# Antibody design against the copper resistance protein CopZ

The target is CopZ from Gemmatimonadota, a copper resistance protein, possibly represented here by a single domain. The site spans two helices and their neighbouring loops.

Target sequence: MERITLKVSGMSCGHCVQAVRKAITAVEGATLEQLAIGSATVAYDPSRTTVGALIEAVGDAGYDAQEVT

Starting antibody Fv: VH: QVQLVQSGAEVKKPGSSVKVSCKASGGSFGASQVSWVRQAPGQGLEWMGWIVPIFGKTNYAQKFQGRVIITADESSNTAYMELNSLKSEDTAVYYCAKRVPTYIYSGGRYVYISDTIWGQGTMVTVSS VL: DIVLTQTPLSLPVSLGDQASISCRSSQSLLDSNGNTYLHWYLQKPGQSPKLLIYKVSYRLSGVPDRFSGSGSGTDFTLKISRVEAEDLGVYFCSQDIPNRRQTFGAGTKLELK

Folding the sequences together gives this model.
Amino acid sequence: MERITLKVSGMSCGHCVQAVRKAITAVEGATLEQLAIGSATVAYDPSRTTVGALIEAVGDAGYDAQEVT
Amino acid sequence: QVQLVQSGAEVKKPGSSVKVSCKASGGSFGASQVSWVRQAPGQGLEWMGWIVPIFGKTNYAQKFQGRVIITADESSNTAYMELNSLKSEDTAVYYCAKRVPTYIYSGGRYVYISDTIWGQGTMVTVSS
Amino acid sequence: DIVLTQTPLSLPVSLGDQASISCRSSQSLLDSNGNTYLHWYLQKPGQSPKLLIYKVSYRLSGVPDRFSGSGSGTDFTLKISRVEAEDLGVYFCSQDIPNRRQTFGAGTKLELK
């Protein structure tokens, strides 16, 4: 399991948190550990998924995400 | 499985507005985008915009900015597209489409796929 | 917006032919995470479009392996190794990067000679 923090742009309301939560929890091999307006901390299994897949899922929910280095 | 069922065909006069509905049946929209795409007779596909129904966030194609209003009603599992100031060139079939997250196994790992399901289309005819 | 240019616009074939459709993007569809957001749809006569291939080369469930996608950056190709009657219709390439703002190519009509 690897852990990353995503910076999530465009979150402007409480519903944004719920949408991003649903998007991340739907990704196979990922566990949402922390979620707040503007950021998400995700543990993932690199043999099952990627940072790119997490970013895509958040994008499908209407938000831009970037890995925080 | 979710199906998208759209409202029936409409005939409109130039200068009027149309509001097409798209209902999710057998499930919900979830956290996924619902897009509106139109197709004039014999023409290609033209993306108009999307909404994330759970909170109403929208994104519109530049061509339709200011003329299109996309909304959703979570309680009825229905999305709407309203196009104002209709012209004869707005005659088209209007589709709604929903993102459906899925996975395929490839190269020893799961690959994220943002699949789509589409409504049956709604013909809007604008007669001058 | 990102412009997708498809060639040819009409592709007459005989059943059993190979078919090749090109899609060219006005800018790279590769993101910083290694994903390339180029997709292929088929619209059969009288039907809604259906997604065939996602992210260049990944076939959706139920799509026969005679369909293959390839390409990178700005240049992409959809190939059909042996055209069958059920493959006839209009093929669209599409992209949805960044922030899932979708655009489509003009379409390629695959039709019998």

Every structure and binding outcome here is computed, not measured. Numbering runs sequentially along each chain. Antibody residues are labelled heavy or light, and unlabelled residues are the target's. Each mutant is compared with the working design, the best so far, which initially has no reliable pose.

## 1. Heavy Arg109Tyr / light Asn99Gln

Predicted binding after heavy Arg109Tyr / light Asn99Gln is reduced. The replacements lie in CDR-H3 and CDR-L3. Neither design docks reliably, so contacts offer no explanation, and the two effects cannot be separated.

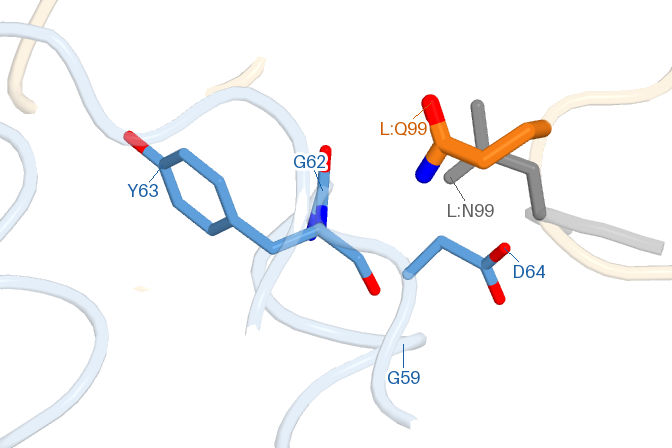
Light Asn99Gln near target Gly59, Gly62, Tyr63 and Asp64, with the old side chain gray, the new orange and target residues blue. Dashes in these pictures mark polar contacts in a single prediction; only those that persist from model to model count as bonds in the text.

## 2. Light Asn35His

The light Asn35His mutant's computed affinity is lower than the working design's. This CDR-L1 replacement exchanges an amide for a ring, but with both poses uncertain, the cause is unknown.

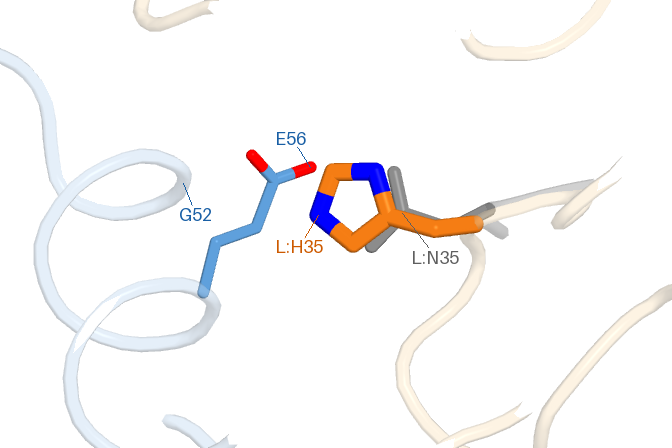
Light Asn35His near target Gly52 and Glu56, with the old binder laid onto the new pose.

## 3. Heavy Pro101Arg

Once heavy Pro101Arg is made, the modelled interaction strengthens. A credible pose emerges: the CDR-H3 arginine forms a salt bridge with Asp60, hydrogen-bonds to the Glu56 backbone and rests against Glu56 and Ala57. A long, positive side chain probably suits this acidic helix. The mutant becomes the working design.

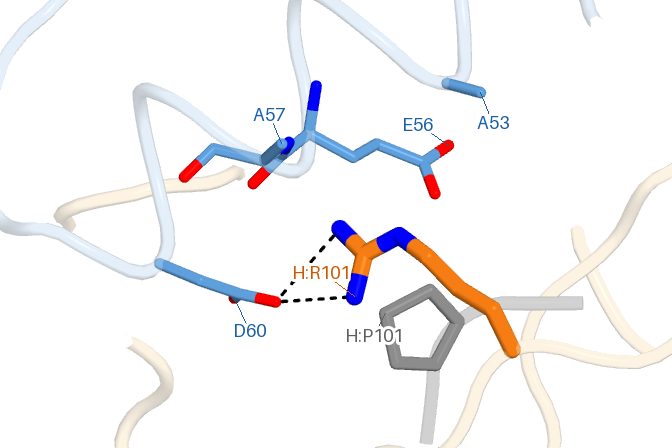
Heavy Pro101Arg near target Ala53, Glu56, Ala57 and Asp60, with the old binder laid onto the new pose.

## 4. Heavy Gln33Arg

Heavy Gln33Arg improves predicted binding. This CDR-H1 position keeps its backbone-to-backbone hydrogen bond with Asp60 and adds a salt bridge to it. That pairing apparently outweighs losing heavy Arg99's bridge to Asp60 and light Tyr37's hydrogen bond to Glu56. The replacement is kept.

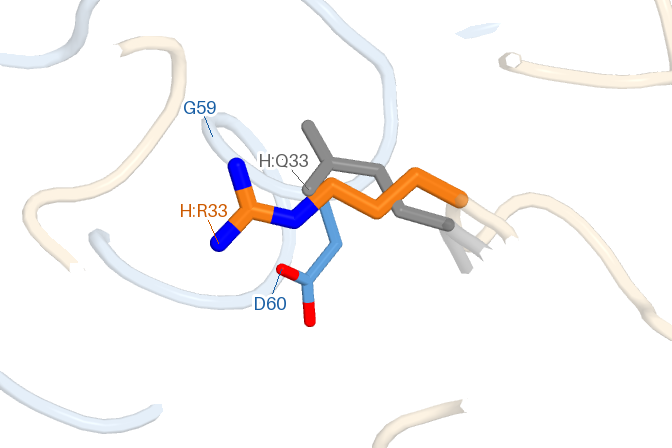
Heavy Gln33Arg beside target Gly59 and Asp60.

## 5. Heavy Tyr112Arg

With heavy Tyr112Arg, computed affinity is far lower. The CDR-H3 tyrosine lies against Val27, Thr49 and Ala53, whereas the mutant has no dependable pose. This uncharged patch probably accommodates a ring better than a charge.

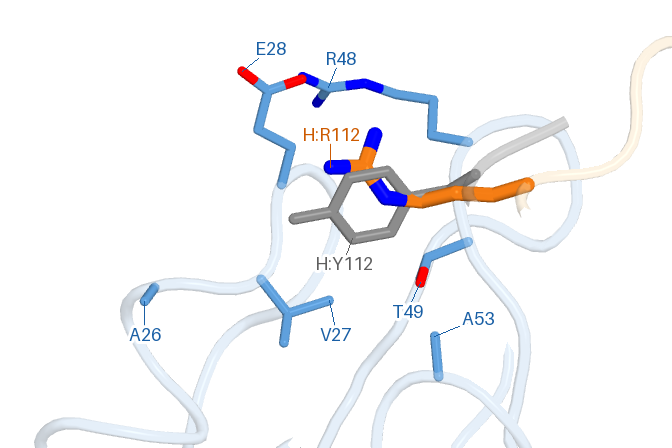
Heavy Tyr112Arg near target Val27, Thr49 and Ala53.

## 6. Light Val56Ala

Light Val56Ala severely undermines the modelled interaction. Neither CDR-L2 side chain touches the target consistently. Elsewhere, heavy Arg33 gains contact with Gly62, and heavy Arg99 and Ser114 with Asp60. Heavy Val52 loses packing on Ala61, light Tyr37 loses packing on Glu56, and light Asn99 loses its hydrogen bond to the Gly62 backbone. The valine may support the loops indirectly.

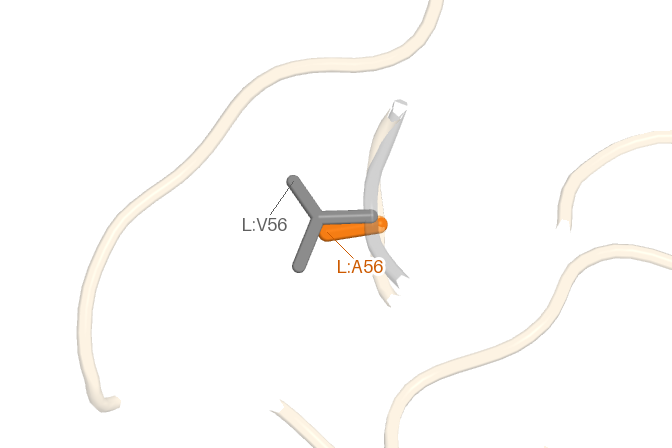
Light Val56Ala, with the old binder laid onto the new pose and no target residue close enough to draw.

## 7. Heavy Phe55Leu

Predicted binding after heavy Phe55Leu is reduced. The CDR-H2 phenylalanine touches His15 and Ala19, while leucine touches Ala19 and Tyr63. Heavy Tyr112 also leaves Thr49. These shifts do not clearly explain the decline.

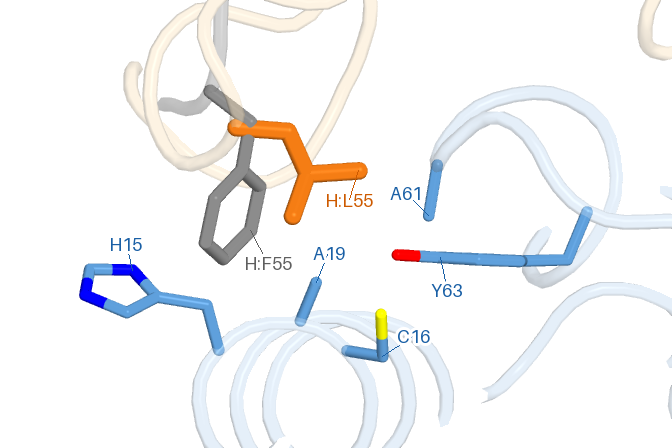
Heavy Phe55Leu near target His15, Ala19 and Tyr63.

## 8. Light Asn33Lys

The light Asn33Lys mutant's computed affinity is much lower. The CDR-L1 asparagine hydrogen-bonds to the backbone of Ala65 and Glu67 and packs against Ile55 and Gln66. With lysine, docking becomes unreliable, perhaps because a long, charged chain cannot reproduce the amide's close fit.

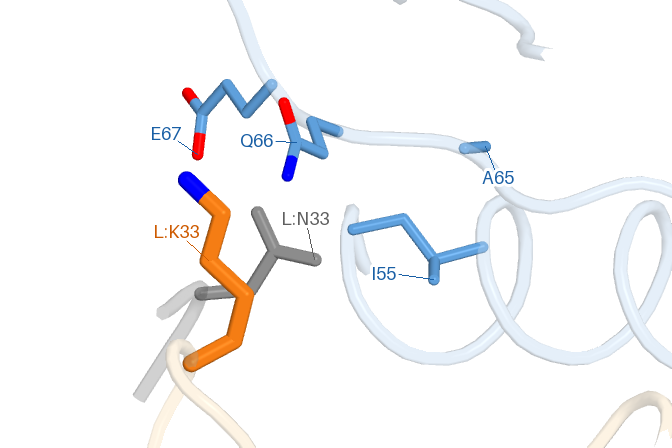
Light Asn33Lys near target Ile55, Ala65, Gln66 and Glu67.

## 9. Light Asn99His

Once light Asn99His is made, the modelled interaction weakens sharply. In CDR-L3, asparagine nestles against Gly62, Tyr63 and Asp64, hydrogen-bonding to Asp64 and the Gly62 backbone. Histidine yields no trustworthy pose, suggesting that this loop requires a compact polar partner.

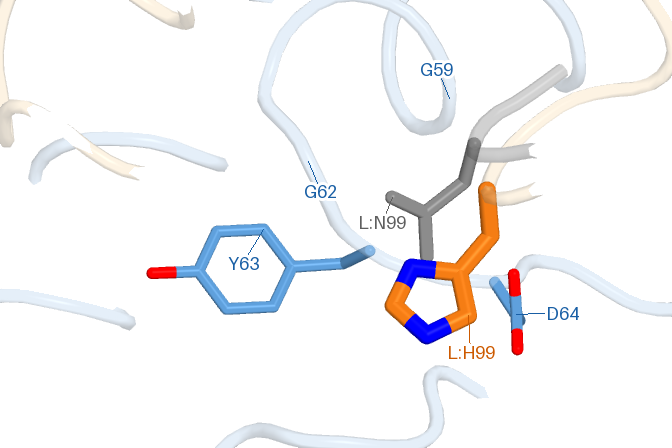
Light Asn99His near target Gly59, Gly62, Tyr63 and Asp64, with the mutant laid onto the earlier pose.

## 10. Heavy Ser114Asn

Predicted binding after heavy Ser114Asn is essentially unchanged. Both CDR-H3 side chains hydrogen-bond to Glu56, so either small donor seems adequate, although heavy Tyr112 loses contact with Val27. Serine stays.

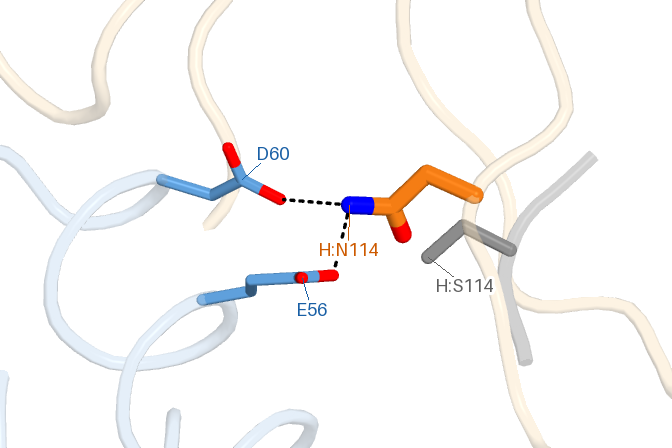
Heavy Ser114Asn beside target Glu56 and Asp60.

## 11. Heavy Lys57Gly

Computed affinity is lower with heavy Lys57Gly. The CDR-H2 lysine touches Gly62 and hydrogen-bonds to its backbone, while glycine makes no lasting contact. Light Asn99 also loses Gly62, and light Tyr37 its packing on Glu56. New contacts from heavy Ile54 to Gln18, heavy Phe55 to Tyr63 and heavy Arg99 to Asp60 apparently cannot compensate.

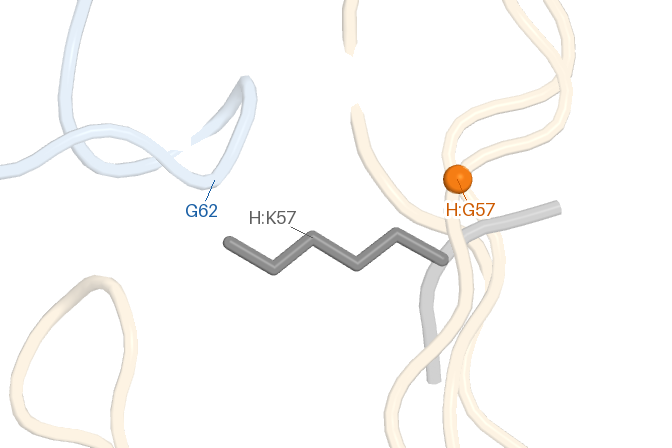
Heavy Lys57Gly beside target Gly62.

## 12. Light Asp31Trp / Arg101Ala

Light Asp31Trp / Arg101Ala strengthens the modelled interaction. Neither position, in CDR-L1 and CDR-L3 respectively, contacts the target steadily before or after. Heavy Arg99 regains its Asp60 salt bridge, and light Asn33 trades its hydrogen bond to the Ala65 backbone for one to the Gly52 backbone, also packing there. Heavy Tyr112 leaves Val27 and Thr49. The benefit looks indirect and cannot be assigned to either replacement alone. Both carry forward.

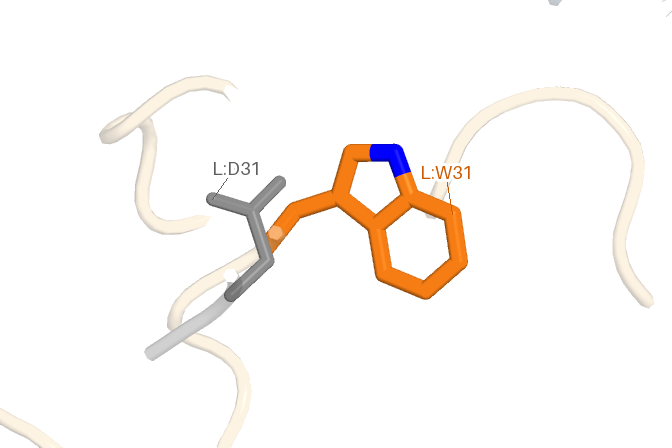
Light Asp31Trp, with the old binder laid onto the new pose and no target residue close enough to draw.

## 13. Heavy Asp115Tyr

Predicted binding after heavy Asp115Tyr improves. Neither CDR-H3 residue engages the target steadily, but light Trp31 now touches Ile55, while heavy Lys57 stops packing on Gly62. Removing a negative charge may help against an acidic site, though the contacts do not establish this. The replacement joins the working design.

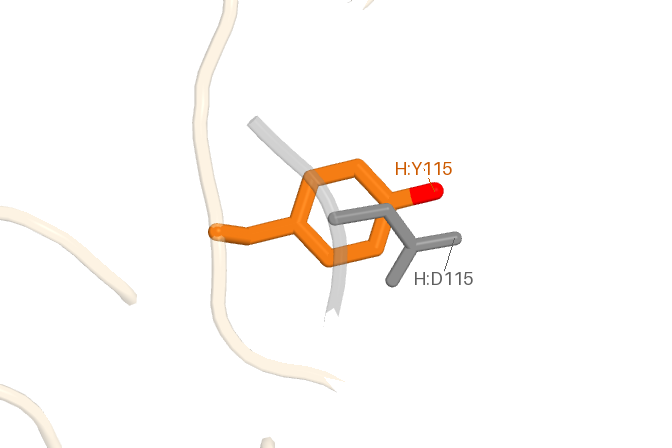
Heavy Asp115Tyr, with no target residue close enough to draw.

## 14. Heavy Ile104Val

The heavy Ile104Val mutant's computed affinity is about the same. Neither CDR-H3 side chain has a persistent target contact, so losing one carbon plausibly matters little. Isoleucine stays.

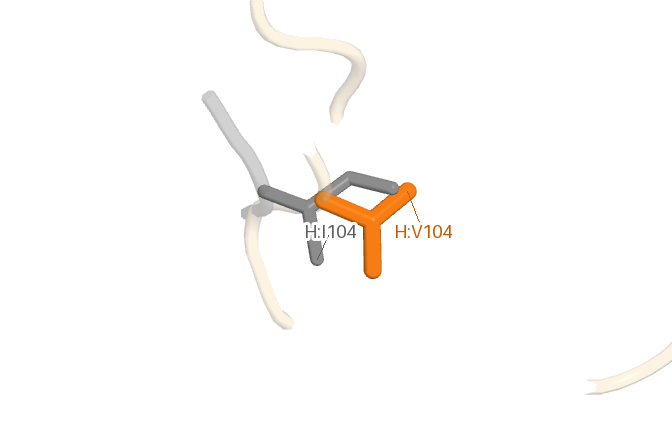
Heavy Ile104Val, with no target residue close enough to draw.

## 15. Light Asn99Lys

Once light Asn99Lys is made, the modelled interaction is greatly weakened. Asparagine here packs against Gly59 and Gly62 and hydrogen-bonds to both backbones and to Asp64. Lysine could in principle pair with Asp64, yet no reliable pose remains. As with histidine, fit probably matters more than potential charge pairing.

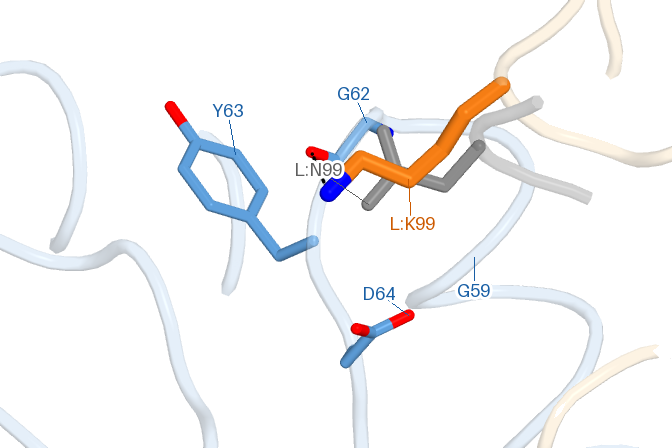
Light Asn99Lys near target Gly59, Gly62, Tyr63 and Asp64.

## 16. Light Tyr37Ser / Pro98Ala

Predicted binding after light Tyr37Ser / Pro98Ala falls steeply. The CDR-L1 tyrosine hydrogen-bonds to and leans on Glu56, and the CDR-L3 proline covers Glu56 and Gly59. The mutant lacks a settled pose. Shrinking both probably removes support around Glu56, but their separate contributions are unknown.

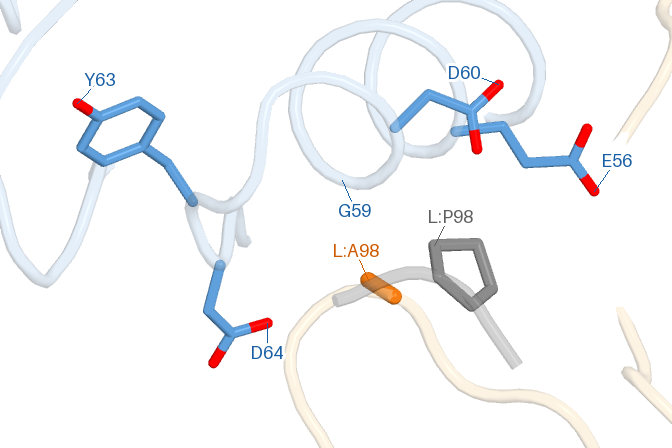
Light Pro98Ala near target Glu56, Gly59 and Asp60.

## 17. Heavy Phe55Asp

Computed affinity with heavy Phe55Asp is roughly the same. Packing on His15 and Ala19 gives way to a hydrogen bond with Tyr63, while heavy Lys57 gains packing on Gly62 and heavy Arg99 on Asp60. The ring thus seems dispensable, and the hydrogen bond may supply compensation that leucine cannot. Phenylalanine stays.

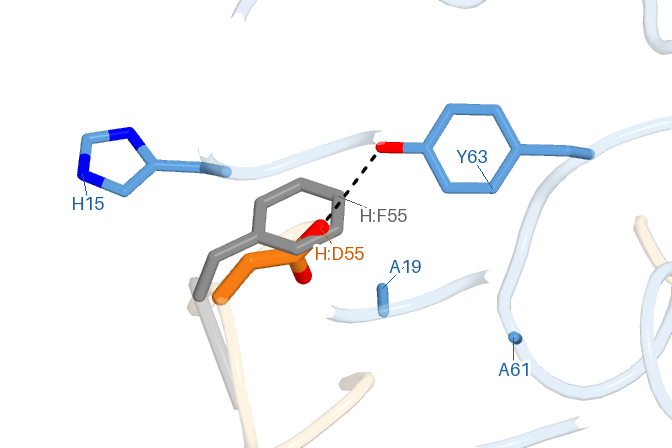
Heavy Phe55Asp near target His15, Ala19 and Tyr63.

## 18. Light Tyr58Asn

Light Tyr58Asn leaves the modelled interaction much as it was. This CDR-L2 position makes no stable target contact with either side chain, which likely explains its tolerance. Tyrosine stays.

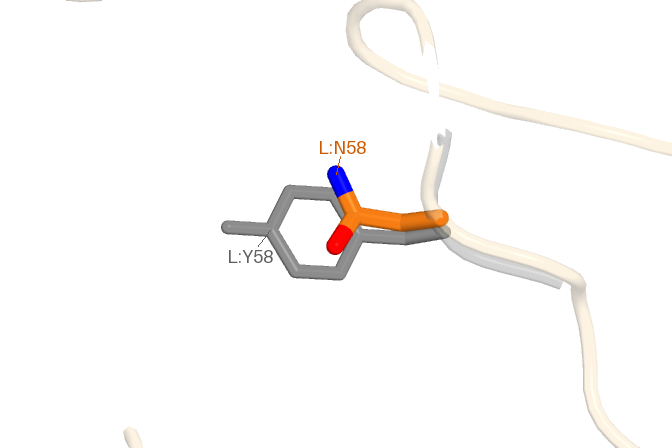
Light Tyr58Asn, with no target residue close enough to draw.

## The best design and what CopZ favors

Mutant 13 is the best overall, carrying heavy Gln33Arg / Pro101Arg / Asp115Tyr and light Asp31Trp / Arg101Ala. Its interface is confidently modelled, and its predicted binding far exceeds the starting design's.

Final sequence: VH: QVQLVQSGAEVKKPGSSVKVSCKASGGSFGASRVSWVRQAPGQGLEWMGWIVPIFGKTNYAQKFQGRVIITADESSNTAYMELNSLKSEDTAVYYCAKRVRTYIYSGGRYVYISYTIWGQGTMVTVSS VL: DIVLTQTPLSLPVSLGDQASISCRSSQSLLWSNGNTYLHWYLQKPGQSPKLLIYKVSYRLSGVPDRFSGSGSGTDFTLKISRVEAEDLGVYFCSQDIPNRAQTFGAGTKLELK

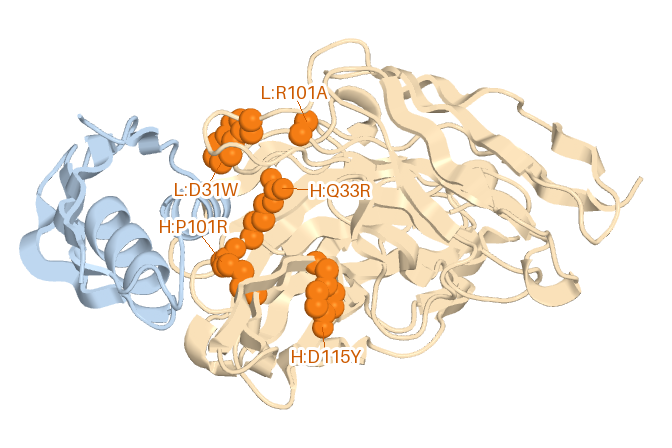
The final complex, with the target pale blue, the binder pale orange and side chains that differ from the start as orange spheres.

The predictions favor positive charge around Glu56 and Asp60. Heavy Arg33, Arg99 and Arg101 form salt bridges with Asp60, and heavy Arg101 and light Lys55 with Glu56. Light Tyr37 and a small donor at heavy 114 add hydrogen bonds to Glu56, with light Pro98 packed alongside.

Where target backbone is exposed, they favor compact amides: light Asn33 at Gly52, and light Asn99 at Gly59 and Gly62. Heavy Lys57 also reaches Gly62, and heavy Tyr112 offers a ring to Ala53. At the edges, heavy Glu74 pairs with Lys22 and light Arg100 with Asp64, though neither is tested by replacement. Heavy 55 accepts phenylalanine or aspartate, but leucine fares worse.

The models argue against adding positive charge indiscriminately, particularly at heavy 112, light 33 and light 99, and against histidine at light 99. They also disfavor shrinking heavy Lys57, the light Tyr37 and Pro98 pair, or light Val56, which matters despite having no steady target contact.